The binder covered a surface of a Legionella DUF4189 domain-containing protein formed by two stretches of chain. One ran from a strand through a short loop into another strand, and the other led from a loop into a helix rich in phenylalanine. All structures and binding outcomes described here were computed, and no affinity measurement supports them.

The target sequence was: MHLSKGIPALFLTLWISSPHAAIDMVVWQCNSRDLTEKNFMAYSSSEWSSMRNAMTLCKKESKRPRTCRVTREDCDALVNGQSIRPWWQCKAMDSLGYIWIGSYFRVADNAILEAKERCYSFSAVPATCFTSFFTCKKLGPF

The starting binder, a helical miniprotein of 82 residues, was: HLNVSPAQLRRLATNLLRMIAGDDPELRAALERAEGLSDAEAARVALEALRRVVEENPGEDPPFEGYVRKMERALERIEAAE

Backbone model:
């Protein structure tokens, strides 16, 4: 059950599940930020190395290197170029029946808001724009 | 509540159903059945499918349920006038 411990991760050795499988190419992407909110993005074959690379890049190029930060929430794995974290895409409809499809967001509430804002911007009857959680789809390998 | 014609109600109900159906075969089948019906009958088919989604997911999306209810009330008014 709990976690942190002695679960043997079986993995390796051997090609565990090979990172060279032609079917799956896994790259980690991490983003470090400094106090001015400038982003410093780096890639690696592992999450930890990508975090370290992003931090190193931030400290090298930031005008305020002491403020550089990166956390695991700033990281994503890309399997064959696609994120393994879920993305949300939501839709909105006005009372004339026109449908507006939003962009992809990591947080469902942001996807809902953006779909509604698109409807509000382009509908002939923006006060009637409707969206809700059921209009959303979750995209991602898991 | 909604003051819409039968044709507009059909459009709203089938478009809402299309927005959420994805590749769900029951919801796609309801959309197909609605295409061959009168406006009030097509709206009824779409709203029955939407109501099943609400009943299968109780409490999970109150704004959605409220919009379905508004359309159901509009259908009742249309059918009473016919």
């Amino acid at each position: 059950m709990h976690l942190s411990k002695g679960i043997p991760a079986l993995f390796l050795t051997l090609w565990i599940s090979s990172p060279h499988a032609a079917i799956d190419m896994v790259v980690w992407q991490c983003n470090s930020r400094d106090l001015t909110e400038k982003n410093f993005m780096a890639y690696s074959s592992s999450e930890w190395s990508s975090m370290r690379n992003a931090m190193t890049l931030c400290k090298k190029e930031s005008k305020r290197p002491r403020t550089c930060r990166v956390t695991r929430e700033d990281c994503d794995a890309l399997v064959n170029g696609q994120s393994i974290r879920p993305w949300w895409q939501c839709k909105a409809m006005d009372s004339l029946g026109y449908i507006w499809i939003g962009s992809y967001f990591r947080v469902a509430d942001n996807a809902i808001l953006e779909a509604k804002e698109r409807c509000y911007s382009f509908s002939a009857v923006p006060a009637t724009c409707f969206t809700s959680f059921f209009t959303c789809k979750k995209l991602g390998p898991f | 509540h909604l003051n819409v014609s039968p044709a507009q109600l059909r459009r709203l109900a089938t478009n809402l159903l299309r927005m959420i159906a994805g590749d769900d075969p029951e919801l796609r089948a309801a959309l197909e059945r609605a295409e061959g019906l009168s406006d009030a009958e097509a709206a009824r088919v779409a709203l029955e499918a939407l109501r099943r989604v609400v009943e299968e997911n109780p409490g999970e999306d109150p704004p959605f349920e409220g919009y379905v209810r508004k359309m159901e009330r509009a259908l009742e008014r249309i059918e009473a006038a016919e």

Helix 1 of the binder lay along target residues K91 to I99, while helix 3, helix 4 and the loop between them gathered around target F130 to F134. Each round mutated the template, the best design so far, and was judged against it.

The first round introduced L12→N/I20→K into helix 1, where L12 rested against target M93 and S95, and I20 grazed target F134 and T135. Predicted binding was greatly reduced, and the binder could not be placed reliably. Both mutations put polar groups where hydrocarbon had been, so either may have disrupted nonpolar packing.

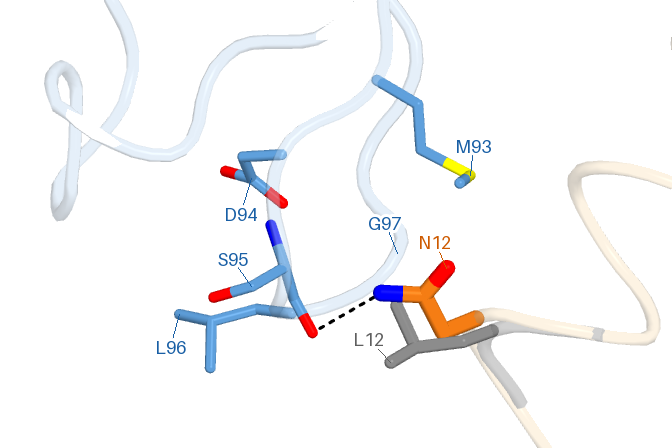
L12→N is shown near target M93, S95 and G97, with the old side chain in gray, the new one in orange and target residues in blue. The close-ups each come from a single predicted structure, whose polar contacts are dashed; only those that persist from model to model count as bonds in the text.

Round 2 tested F64→W in helix 4, at a ring that leaned on target F134. This variant ranked far worse and had no dependable bound arrangement. The larger indole probably did not fit the space that the phenyl ring had occupied.

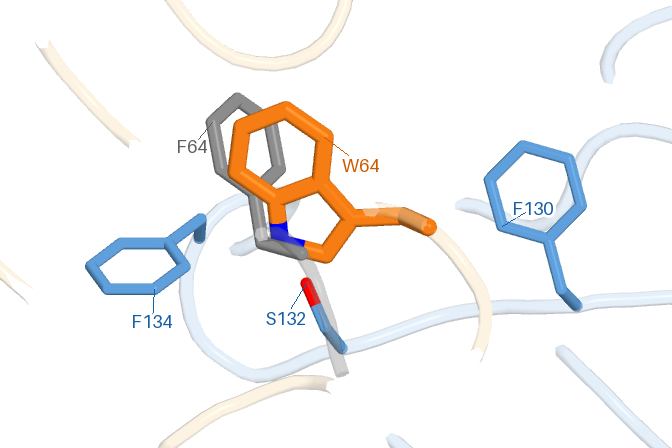
F64→W is shown with target F130, S132 and F134.

In round 3, I20→V shortened the side chain at the fringe of target F134 and T135. The mutation was predicted to impair binding. Valine actually made steadier contact with both residues, and binder F64 reached target S132, but binder D61 lost its packing against F133 and its hydrogen bond to the F134 backbone. A small shift in the binder's seating may have cost more than it gained.

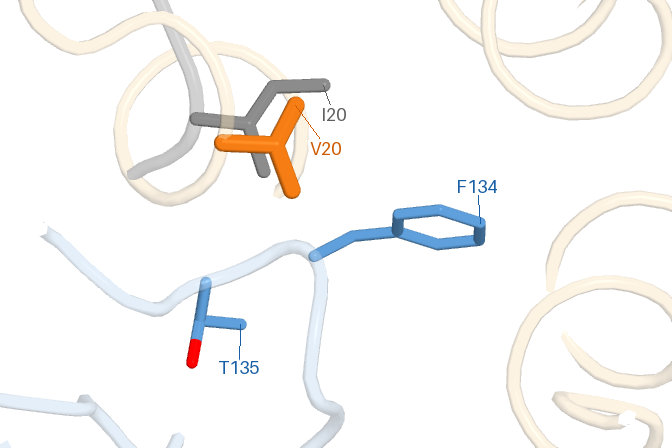
I20→V is shown beside target F134 and T135.

Round 4 made N15→Q, lengthening a helix 1 residue that hydrogen-bonded to the backbone of target G97 and touched I99. Predicted binding was improved, and the variant became the template. Glutamine kept both interactions and also lay against G97. Its extra methylene plausibly let it cover the backbone that glycine leaves exposed.

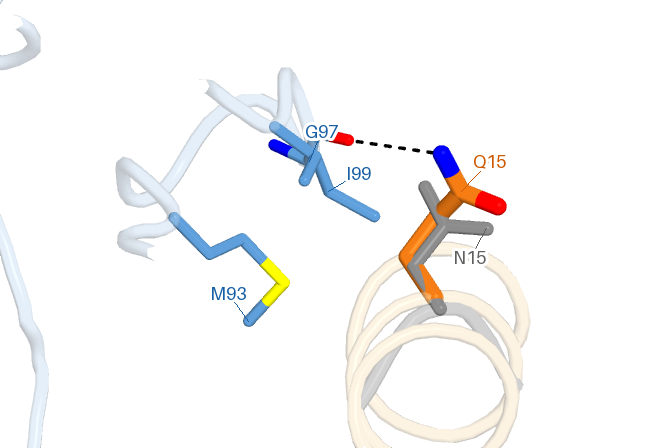
N15→Q is shown with target M93, G97 and I99.

Round 5 paired R11→S/Y67→M. In the template, R11 hydrogen-bonded to the backbone of target L96, and Y67 in helix 4 spanned target M93 and F130. The pair ranked worse. Serine made no lasting contact, and methionine retained only F130. Binder I20 gained F134, but binder M19 lost its backbone hydrogen bond to target K91. Reduced reach at either mutated site could account for the decline.

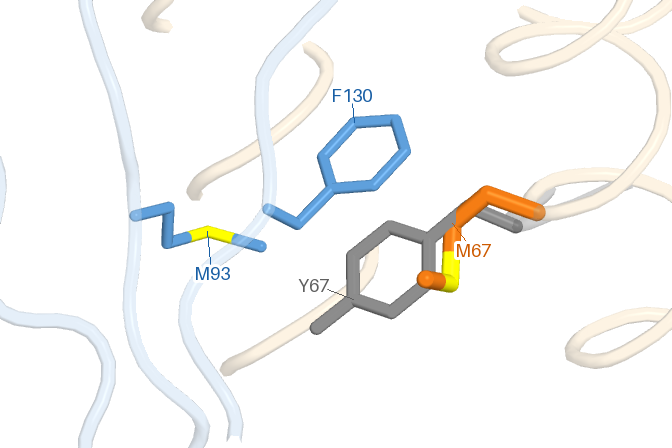
Y67→M is shown against target M93 and F130.

Round 6 altered the loop with E60→N/D61→E. E60 lay against target F134, while D61 touched S132, F133 and F134 and hydrogen-bonded to S132 and the backbone of both phenylalanines. By the model, this design was much less likely to bind. N60 left the target, and E61 kept the S132 bond but lost the backbone bonds, despite added contacts from binder I20 and F64. The longer glutamate probably misplaced the carboxylate, although the loss at position 60 may have contributed.

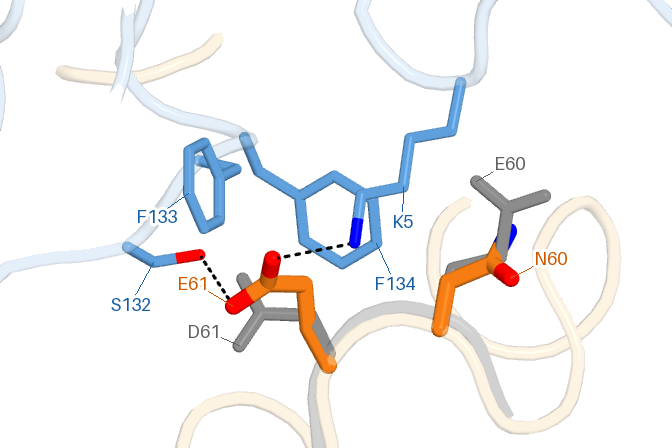
E60→N/D61→E is shown near target S132, F133 and F134, with the old binder superimposed on the new pose.

In round 7, D61→S/F64→A replaced the same aspartate together with the ring that now contacted target F130 and F134. The combination was predicted to be strongly deleterious, and no credible complex emerged. It removed a hydrogen-bonding carboxylate and an aromatic surface at once, so their costs could not be separated.

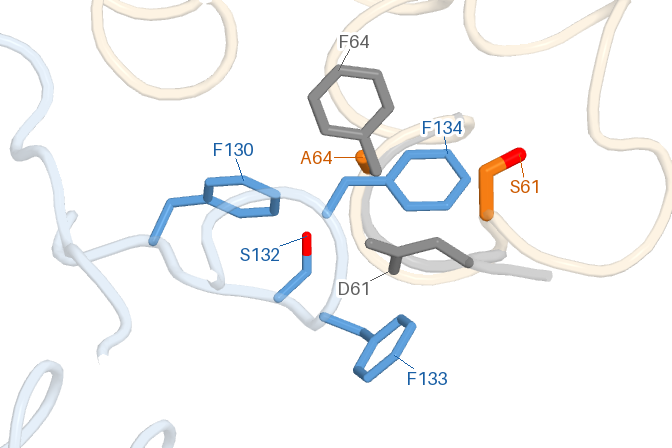
D61→S/F64→A is superimposed on the template's pose beside target F130, S132, F133 and F134.

Round 8 combined I20→V/D61→S, changing the light contact with target F134 and T135 and the hydrogen bonds to S132 through F134. Predicted binding fell steeply, and the binder's position was again uncertain. Valine alone had done less damage on the starting template, which suggested that short, uncharged serine was a poor substitute for D61.

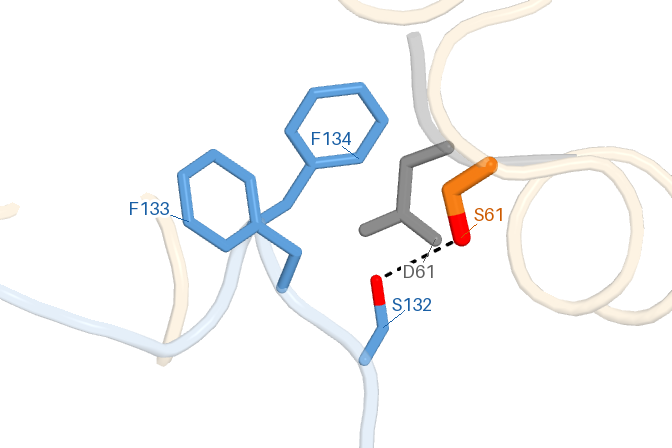
D61→S is shown with target S132, F133 and F134.

Round 9 made L16→N/Y67→G at two residues facing target M93 and F130, the leucine only lightly. The variant ranked far below the template, without a trustworthy pose. Nonpolar cover for this patch was presumably lost, and glycine may also have weakened helix 4.

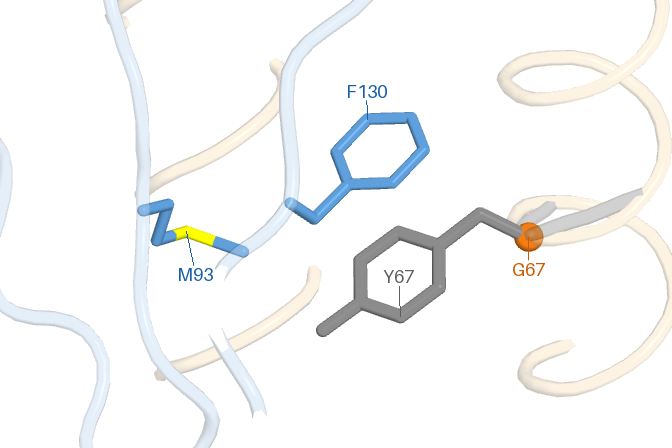
Y67→G is superimposed on the template's pose next to target M93 and F130.

Round 10 introduced L12→Y/M19→V. L12 touched target S95, while M19 stretched across K91, A92, M93, I99 and T135 and hydrogen-bonded to K91 through its backbone. These mutations were predicted to impair binding severely. Tyrosine still met S95 and binder I20 gained F134, but valine lost A92, M93 and the hydrogen bond. A short, branched residue seemed ill suited to bridging this broad site, though the bulky tyrosine may have shared the blame.

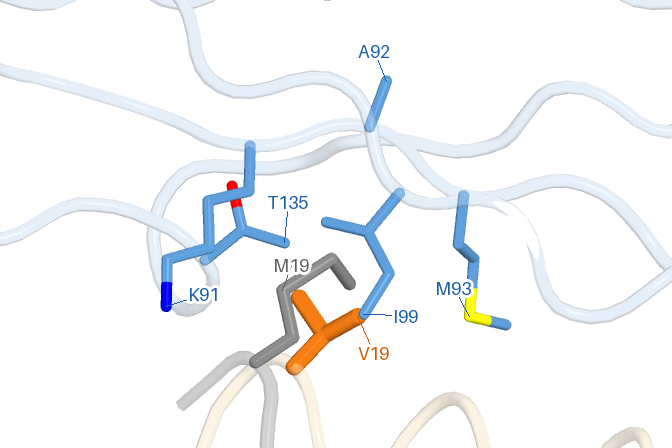
M19→V is shown among target K91, A92, M93, I99 and T135.

Round 11 tested L12→M/G66→A, at the S95 contact and at a helix 4 position with no sustained target contact. The design ranked better and was adopted as the template. Methionine remained against S95, alanine stayed clear of the target, and binder L16 settled onto target F130. Flexible methionine may have eased the fit, or alanine may have steadied the helix, but neither was tested alone.

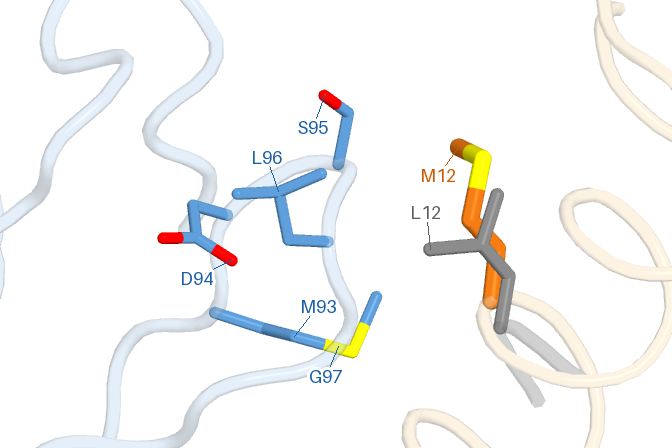
L12→M is shown beside the target segment from M93 to G97.

In round 12, R33→E/L50→D changed residues in helices 2 and 3, neither of which regularly touched the target. Predicted binding was sharply reduced, and the model found no convincing placement. Interface contacts did not explain this, but a charge in place of leucine could have destabilized the binder's fold.

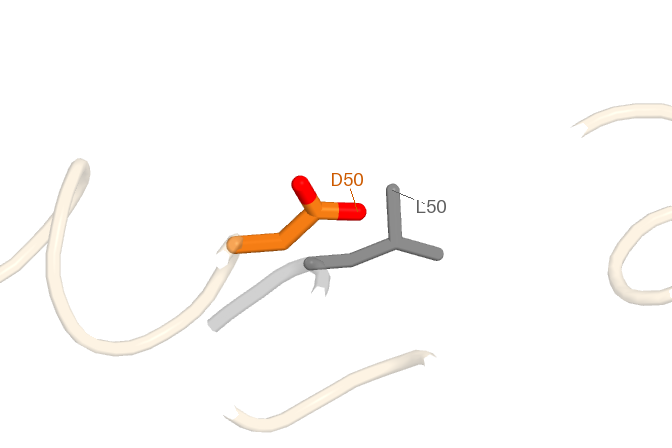
L50→D is superimposed on the template's pose, with no target residue near enough to be drawn.

Round 13 made Q15→H/Y67→R, replacing the glutamine bonded to target G97 and the tyrosine over M93 and F130. The model rated the variant far less likely to bind. Histidine preserved the G97 interactions and added M93, whereas arginine held only F130. Binder M12 also lost S95, and binder F64 lost F130. A charged group on this nonpolar patch was a plausible cause, though the rigid histidine could also have shifted helix 1.

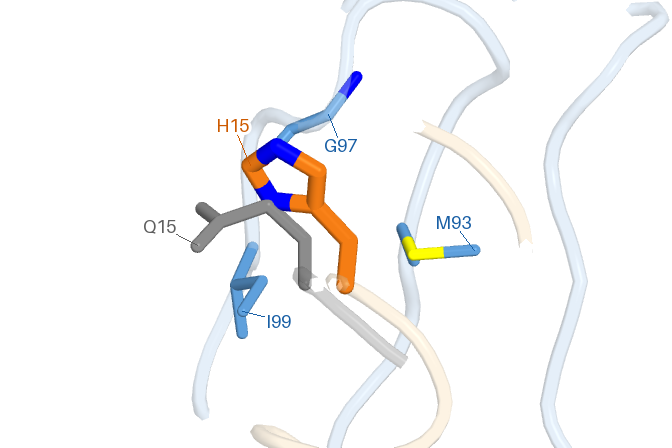
Q15→H is shown with target M93, G97 and I99.

Round 14 tried R11→K/E60→R, where R11 now only brushed target L96 and E60 lay against F134. Predicted binding was essentially unchanged, and the template was retained. Lysine skimmed L96 and G97, and arginine maintained the F134 contact. Tolerance of the charge reversal suggested that position 60 relied more on side-chain length than on negative charge.

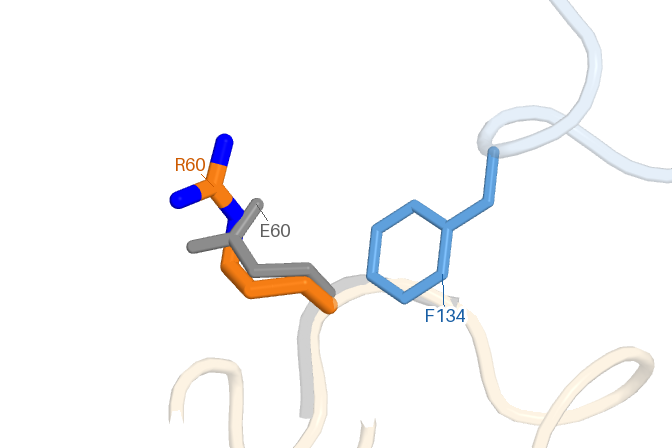
E60→R is shown beside target F134.

Round 15 introduced L16→Y/Y67→F, both at residues contacting target M93 and F130. The pair was predicted to be highly deleterious and yielded no reliable pose. Tyrosine may have crowded the space leucine filled, although a role for the hydroxyl lost from position 67 could not be excluded.

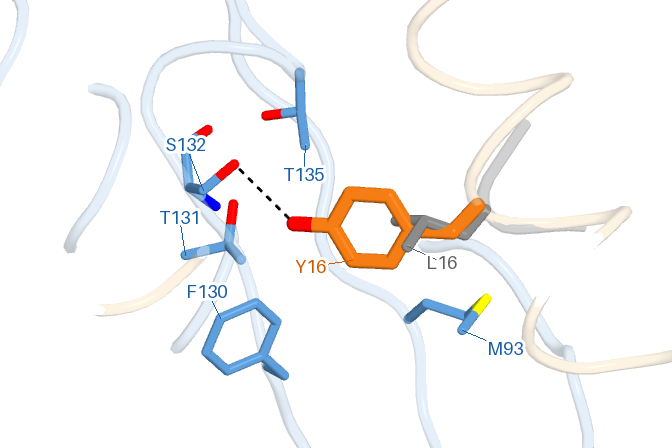
L16→Y is shown with target M93, F130, T131, S132 and T135.

Round 16 made E60→K/P63→L, at the F134 contact and at a helix 4 proline lying loosely near target F130 and S132. Predicted binding was improved, and both mutations were kept. Lysine still rested against F134, while leucine made only glancing contacts, now including T131. These small differences did not explain the gain. Since arginine at position 60 had been part of a neutral pair, replacing proline may have helped the helix, but this remained untested.

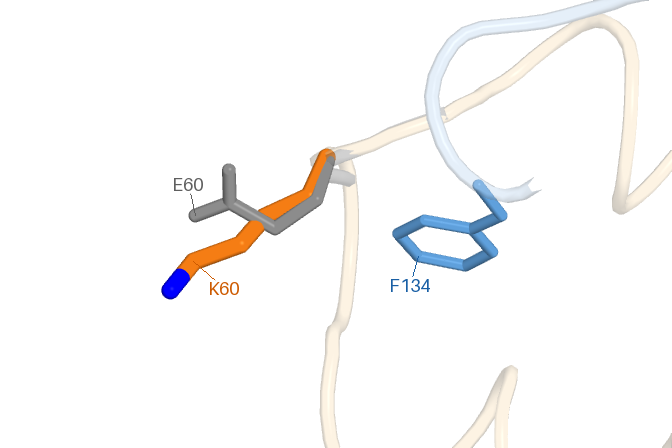
E60→K is shown beside target F134.

This last design was the best overall, carrying L12→M/N15→Q/E60→K/P63→L/G66→A. It ranked far better than the start and had a confidently predicted interface.

Its sequence was: HLNVSPAQLRRMATQLLRMIAGDDPELRAALERAEGLSDAEAARVALEALRRVVEENPGKDPLFEAYVRKMERALERIEAAE

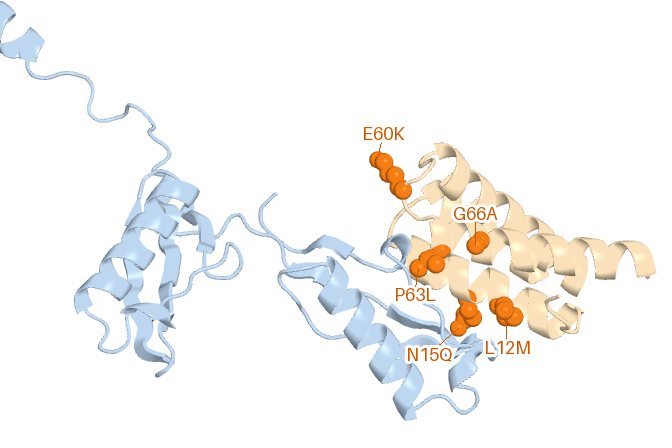
The final complex is shown with the target in pale blue, the binder in pale orange and side chains that differ from the start as orange spheres.

Taken together, the predictions favored nonpolar cover for the target's methionine and phenylalanines, bordered by hydrogen bonds to its backbone. Binder L16 and Y67 covered target M93 and F130, F64 met F130 and F134, and the long M19 bridged K91 to T135. Binder V53, N57 and a long side chain at position 60 completed the surround of F134. Aspartate was preferred at position 61 for its bonds to target S132, F133 and F134, and glutamine at position 15 for G97. Binder Q8 and R11 bonded to the backbone of target S95 and L96, with M12 alongside. The predictions argued against enlarging F64 or shortening I20 and, on the weaker evidence of paired mutations, against replacing D61, L16 or Y67, shortening M19, or putting charge at nonpolar positions such as L50.